# Side-chain replacements in a minibinder against RimM

The target is the 16S rRNA processing protein RimM from Eggerthellaceae.

Target sequence: MRTWTNVAVLAKARSRAGGFVAKSAAGLPFLLAEGMEVAFVPPRLDAPRRARVERVWNERERSAQVSFEGIDDPSVAADLVGCQCLVRTADLDLDRLRDDPVSWSGWEVVDVVYGPLGRVSDVIENPGQTLVEVDAPGRDRPLLIPAVDAFIRAVDVEAGRIEVSVPEGLLHL

Starting binder sequence: MKYIFEEIELKDGSTLLVDISEGLDLLYVYNQKNPNEKPEFVAVLFDDDNKPGFWGDALSPEIIEKLKEFYKKLQ

Modelled complex:
Amino acid sequence: MRTWTNVAVLAKARSRAGGFVAKSAAGLPFLLAEGMEVAFVPPRLDAPRRARVERVWNERERSAQVSFEGIDDPSVAADLVGCQCLVRTADLDLDRLRDDPVSWSGWEVVDVVYGPLGRVSDVIENPGQTLVEVDAPGRDRPLLIPAVDAFIRAVDVEAGRIEVSVPEGLLHL
Amino acid sequence: MKYIFEEIELKDGSTLLVDISEGLDLLYVYNQKNPNEKPEFVAVLFDDDNKPGFWGDALSPEIIEKLKEFYKKLQ
Repeated sequence: MRTWTNVAVLAKARSRAGGFVAKSAAGLPFLLAEGMEVAFVPPRLDAPRRARVERVWNERERSAQVSFEGIDDPSVAADLVGCQCLVRTADLDLDRLRDDPVSWSGWEVVDVVYGPLGRVSDVIENPGQTLVEVDAPGRDRPLLIPAVDAFIRAVDVEAGRIEVSVPEGLLHL
Repeated sequence: MKYIFEEIELKDGSTLLVDISEGLDLLYVYNQKNPNEKPEFVAVLFDDDNKPGFWGDALSPEIIEKLKEFYKKLQ
């Protein structure tokens, strides 16, 4: 397991409200939380290389607003726009992300036989059944894969990828 | 604070600078083409199951090889 994981990018600096609009890294839900140490990459000359998350608010599935302890100067904040946020992997609850299909939105789905199937577009939670909706190029409608051990073979949280083994009939529905 | 860099020579005569000033858990790596020019950021280097992990946009095969050799020396 990597000691550092890239989880977000600082997309905008918020001049009046302070902080930043941060967007999750590709294939991940929004993972920054209060108290996490962040390393900014690339480093900026006039900005700190690391900071601790002070607040997270207006959280969406793949974005939130965040502030960092000691980053109050608008010119420093502007220099950090575009930086990736790396966090210590130990600060992430990767088991929760692996075990909870609602966290898999946007992840790549690859079948052990049929290869790439597409990306998770939604997760449908019904009484007694969870379905992973996969947006597959070239299909009129998404694939619906039951989130059960028979079909879900592996969940690679760090790659944002789900390996499945689906029956051929499922591909024709 | 005084910066401490480890230097690694590349085949083109440029130098990789590995910043070890703030400990060894996340290492910033730069490439300096000429001594009178500012170094350019290349990557960060960190541990990945006792192997070197990297994140960066300007990684060549030579740079990767040299950083793997450097990482072994840290072990």

All structures and binding effects described here are computed, and however plausible, none has been measured.

## 1. D25->A

Binder D25, in a loop, forms salt bridges with target R50 and R88 and hydrogen-bonds through its backbone to target W4. With alanine here, predicted affinity is lower than for the starting design, which remains the reference. A25 only grazes W4, the pose shifts, and binder Y30 loses a hydrogen bond to target R49, although binder W55 gains contact with target N6. Removing the charge that paired with two arginines probably explains the decline.

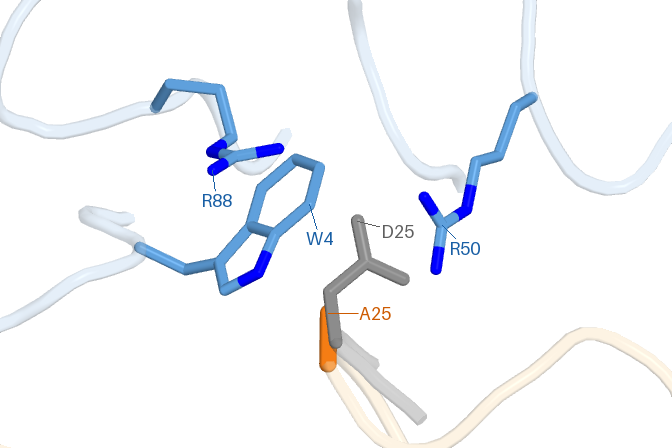
D25->A beside target W4, R50 and R88, with the old side chain gray, the new one orange and target residues blue. Throughout, dashed lines are the polar contacts of just the one model drawn; the text follows the consensus of the predictions, so the two can differ.

## 2. Y28->L

On the binder's third strand, Y28 hydrogen-bonds to the backbone of target F40 and lies against target P43 and R49. The variant scores far below the reference and yields no reliable complex. Leucine has neither a hydrogen-bonding group nor a flat ring, and both may matter here.

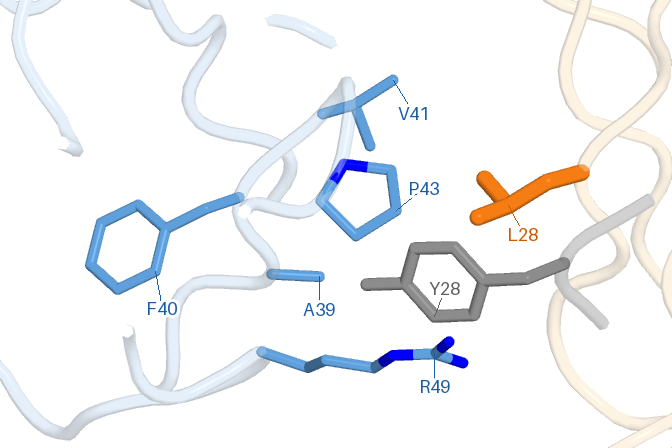
Y28->L with target A39, F40, V41, P43 and R49.

## 3. N31->L + F41->L + Y71->L

Binder F41, on the fourth strand, rests against target V41, P42 and P43. N31 on the third strand and Y71 in the helix make no lasting target contact. Predicted affinity is much lower, and the binder cannot be placed with confidence. F41->L is the likeliest cause because it alters a direct contact, but the other replacements could disturb the fold.

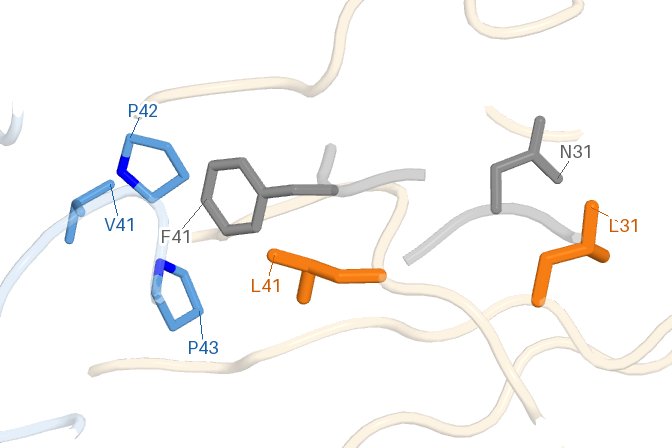
F41->L and N31->L, shown with target V41, P42 and P43.

## 4. D47->N

Binder D47, on the fourth strand, uses its backbone to hydrogen-bond with target T3. The amide variant scores level with the reference and is not kept. N47 makes the same bonds, and binder W55 picks up target N6. Main-chain bonding needs no side-chain charge, which may explain the tolerance.

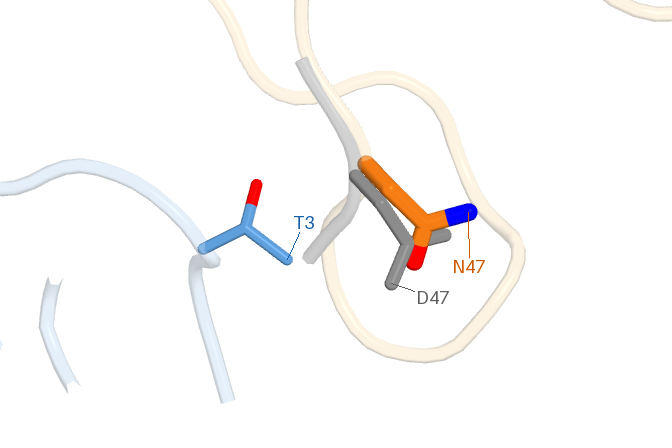
D47->N next to target T3.

## 5. D25->N + Y28->W + D48->E

Binder D25 pairs with target R50 and R88, while Y28 engages target F40, P43 and R49. D48, on the fourth strand, lies against target R2, forming a salt bridge with it and a hydrogen bond to its backbone. Together the replacements give lower predicted affinity.

N25 merely brushes R50, and E48 is only loosely in touch with target M1, R2 and T3. W28 retains the tyrosine's contacts and adds target A39. Binder Y30 loses P43 and R49, binder F41 loses P43, and binder Y3 now reaches target D46, A47 and R49. The missing charge at position 25 plausibly contributes, as in variant 1, but the effects cannot be separated.

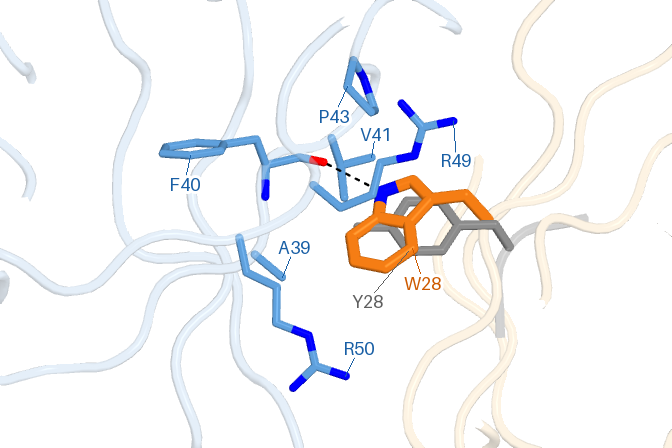
Y28->W with target A39, F40, V41, P43, R49 and R50.

## 6. L26->V

Binder L26 sits in a loop against target W4. Valine scores far below the reference, with no dependable pose. Its shorter, β-branched side chain may fail to reach the indole ring or may strain the loop.

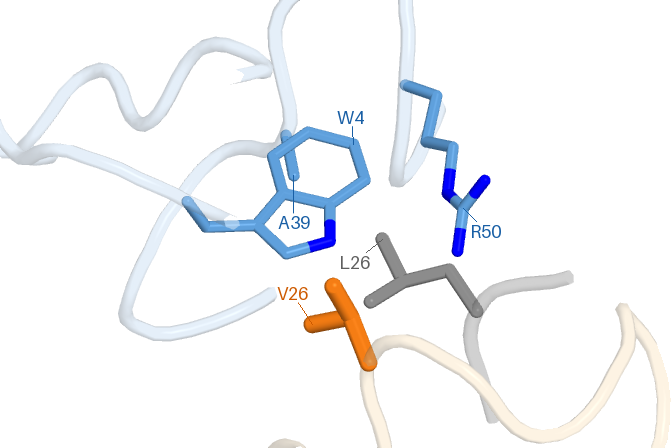
L26->V near target W4, A39 and R50.

## 7. L26->E

The same binder leucine, in contact with target W4, now becomes an acid. Predicted affinity is again much lower, and no credible complex emerges. Although target R50 and R88 are nearby, a carboxylate probably suits the tryptophan surface poorly. Both results suggest a need for leucine's nonpolar reach.

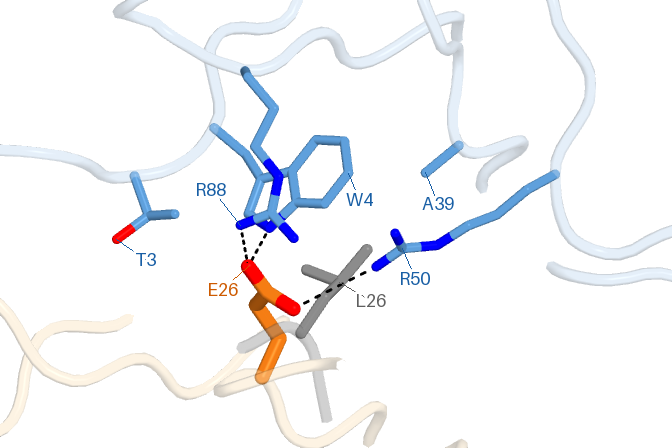
L26->E with target T3, W4, A39, R50 and R88.

## 8. D48->E

Binder D48 engages both the side chain and the backbone of target R2. Lengthening it leaves predicted affinity essentially unchanged, and the reference stands. E48 keeps the packing and salt bridge but drops the bond to R2's backbone, while binder W55 gains target N6. Either acid seems able to pair with the arginine, so the decline in variant 5 more likely involves its other replacements.

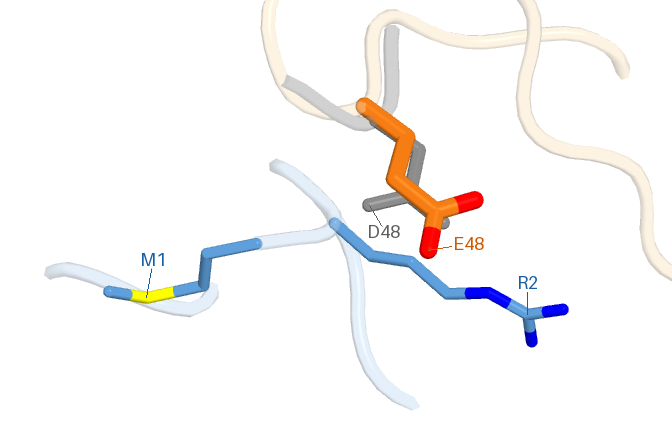
D48->E beside target M1 and R2.

## 9. F41->V + D48->Q + W55->L

Binder F41 covers target V41, P42 and P43, and D48 pairs with target R2. W55, on the binder's fifth strand, contacts target V41 and Q84. This combination scores far below the reference, and its pose is unresolved. It removes two aromatic side chains and a charge at once, and any of these losses could be responsible.

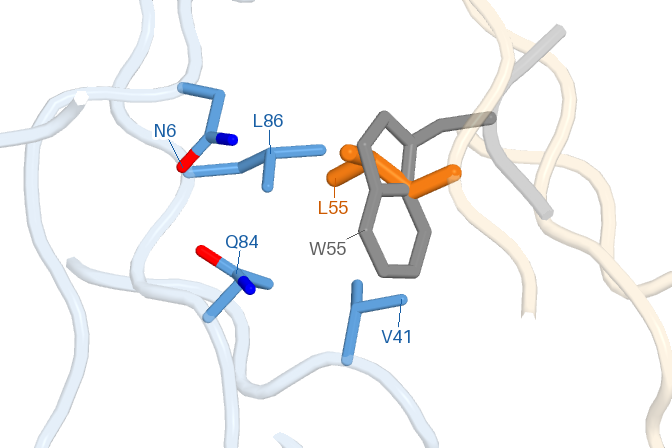
W55->L with target N6, V41, Q84 and L86.

## 10. F41->L

Here only binder F41 changes, at its contact with target V41, P42 and P43. Predicted affinity is much lower, with no trustworthy binding mode. This replacement alone could therefore account for variant 3. Aromatic faces stack well against proline rings, a fit that leucine, like valine in variant 9, probably cannot reproduce.

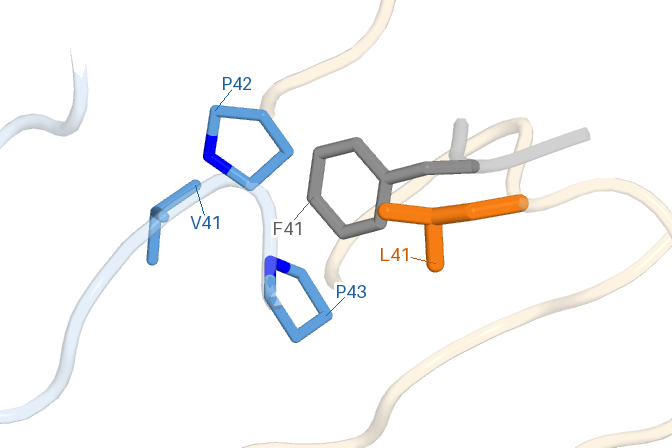
F41->L against target V41, P42 and P43.

## 11. Y30->F

Binder Y30, on the third strand, touches target P43 and hydrogen-bonds to target R49. The variant scores above the reference and takes its place. F30 stays against P43 without the hydrogen bond, and binder Y28 gains a bond to the backbone of R49. The hydroxyl appears dispensable, and its removal may let the neighboring tyrosine settle more favorably.

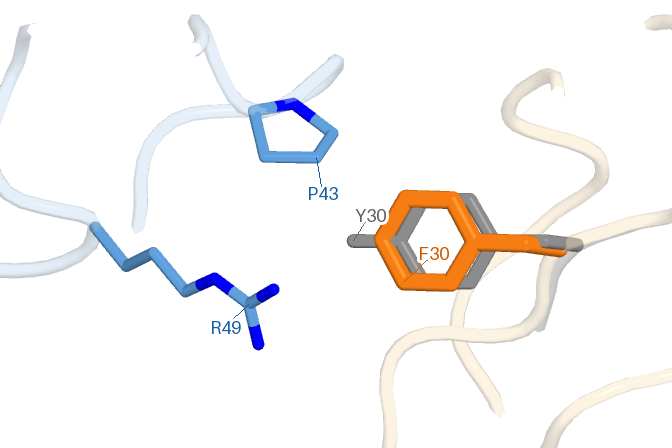
Y30->F with target P43 and R49.

## 12. N34->V + F41->L + D47->I

Binder N34 is a loop residue without a stable target contact, F41 meets target V41, P42 and P43, and D47 bonds to target T3. Against the new reference, predicted affinity is far lower, and the binder's placement is uncertain. F41->L had this effect by itself, so little can be inferred about the other two replacements.

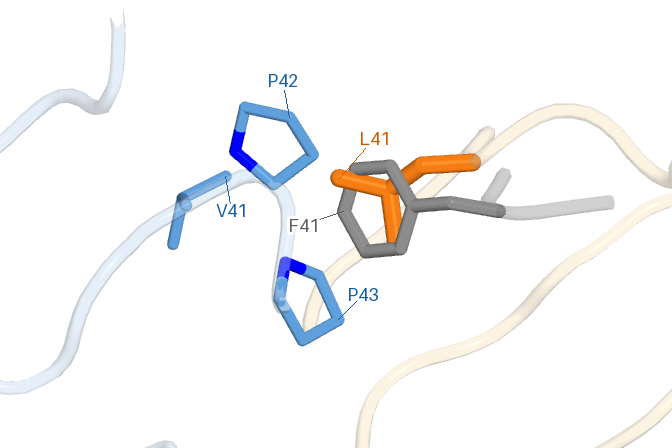
F41->L near target V41, P42 and P43.

## 13. N36->D + W55->F + Q75->N

Binder W55 lies against target V41 and Q84, whereas the loop residue N36 and the terminal Q75 have no persistent target contacts. Predicted affinity is higher, and all three replacements enter the reference. F55 keeps both contacts and adds target N6 and L86, while binder L26 gains target A39. D36 and N75 still make no regular contact. The smaller ring may seat better on the target's strands, though this variant does not isolate its contribution.

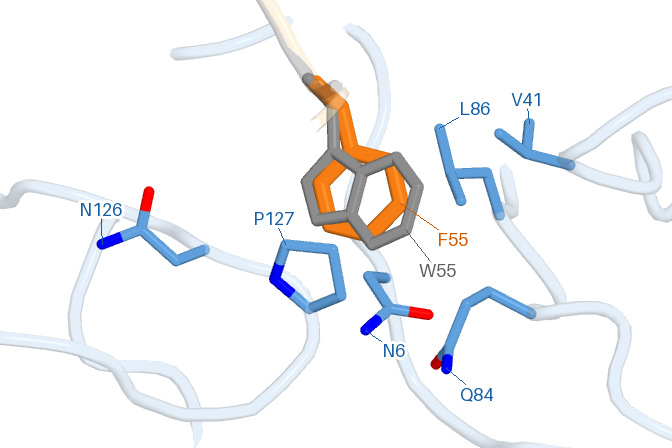
W55->F with target N6, V41, Q84 and L86, with the old binder overlaid on the new pose.

## 14. F55->W

Binder F55, touching target N6, V41, Q84 and L86, reverts to tryptophan while D36 and N75 remain. The reversion scores far below the reference, so F55 stays. W55 reaches only V41 and Q84. This supports phenylalanine as the source of the preceding gain, probably through a closer fit, although the contacts do not explain why the drop is so large.

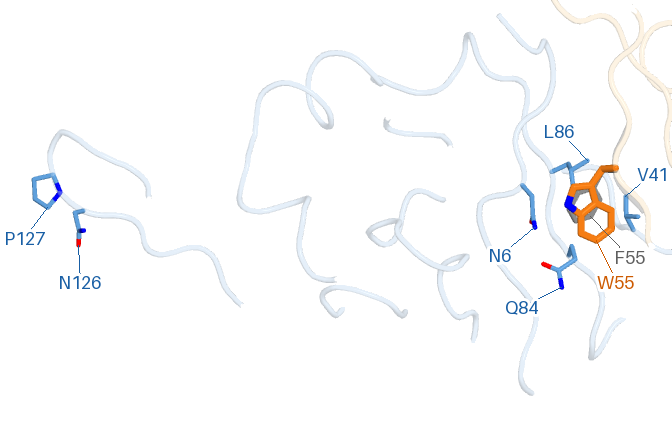
F55->W with target N6, V41, Q84 and L86.

## 15. F46->L

On the binder's fourth strand, F46 lies against target R2 and W4. Predicted affinity is about the same with leucine, which is not adopted. L46 retains only R2, and binder L26 loses target A39. Meanwhile, binder Y3 gains contact with target R49, D47 with target T3, and D48 with the backbone of target M1. These additions may offset the lost packing.

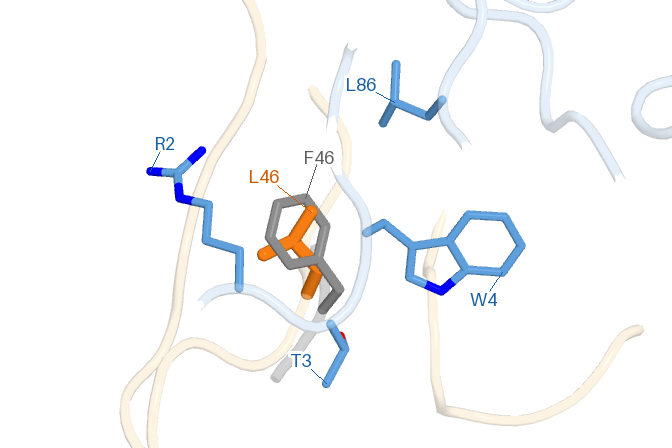
F46->L among target R2, T3, W4 and L86.

## 16. D47->E

Binder D47 hydrogen-bonds to target T3 through its main chain. Glutamate scores above the reference and is retained. E47 makes the same bonds, and the only other difference is that binder L26 loses target A39. The contacts do not explain the gain.

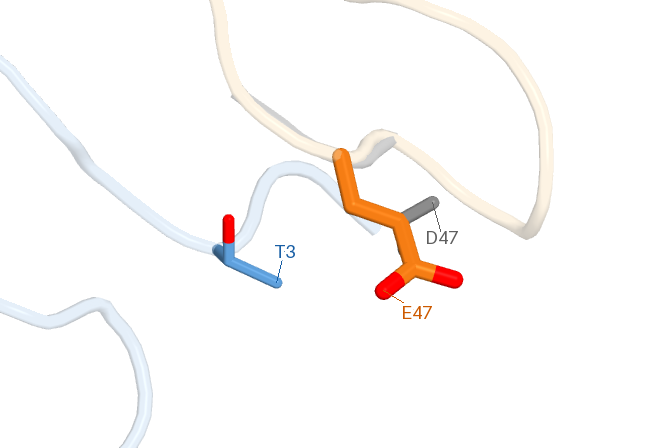
D47->E next to target T3.

## The best design and the target's preferences

The best design is variant 16, carrying Y30->F + N36->D + D47->E + W55->F + Q75->N. Its predicted affinity is far higher than that of the starting design, and its interface is modelled with confidence.

Final binder sequence: MKYIFEEIELKDGSTLLVDISEGLDLLYVFNQKNPDEKPEFVAVLFEDDNKPGFFGDALSPEIIEKLKEFYKKLN

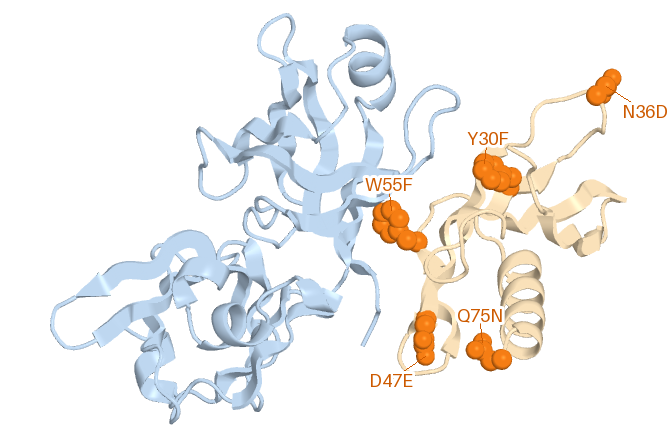
The final complex, with the target pale blue, the binder pale orange and side chains that differ from the start as orange spheres.

The predictions favor aromatic rings over the target's V41–P42–P43 segment: phenylalanine at binder positions 30 and 41, and tyrosine at 28, which also bonds to the backbone of target F40 and R49. Binder position 55 prefers phenylalanine to tryptophan against target N6, V41, Q84 and L86. Target W4 is best met by leucine at binder position 26, while position 46 accepts phenylalanine or leucine.

Around this nonpolar center, the modelled interface pairs acids with target arginines: binder D25 with R50 and R88, D48 (or glutamate) with R2, and the untested D19 with R49. Binder position 47 holds target T3 through its backbone, with glutamate scoring best. The predictions argue against neutralizing binder position 25, shortening or charging position 26, and putting leucine in place of the rings at 28 and 41.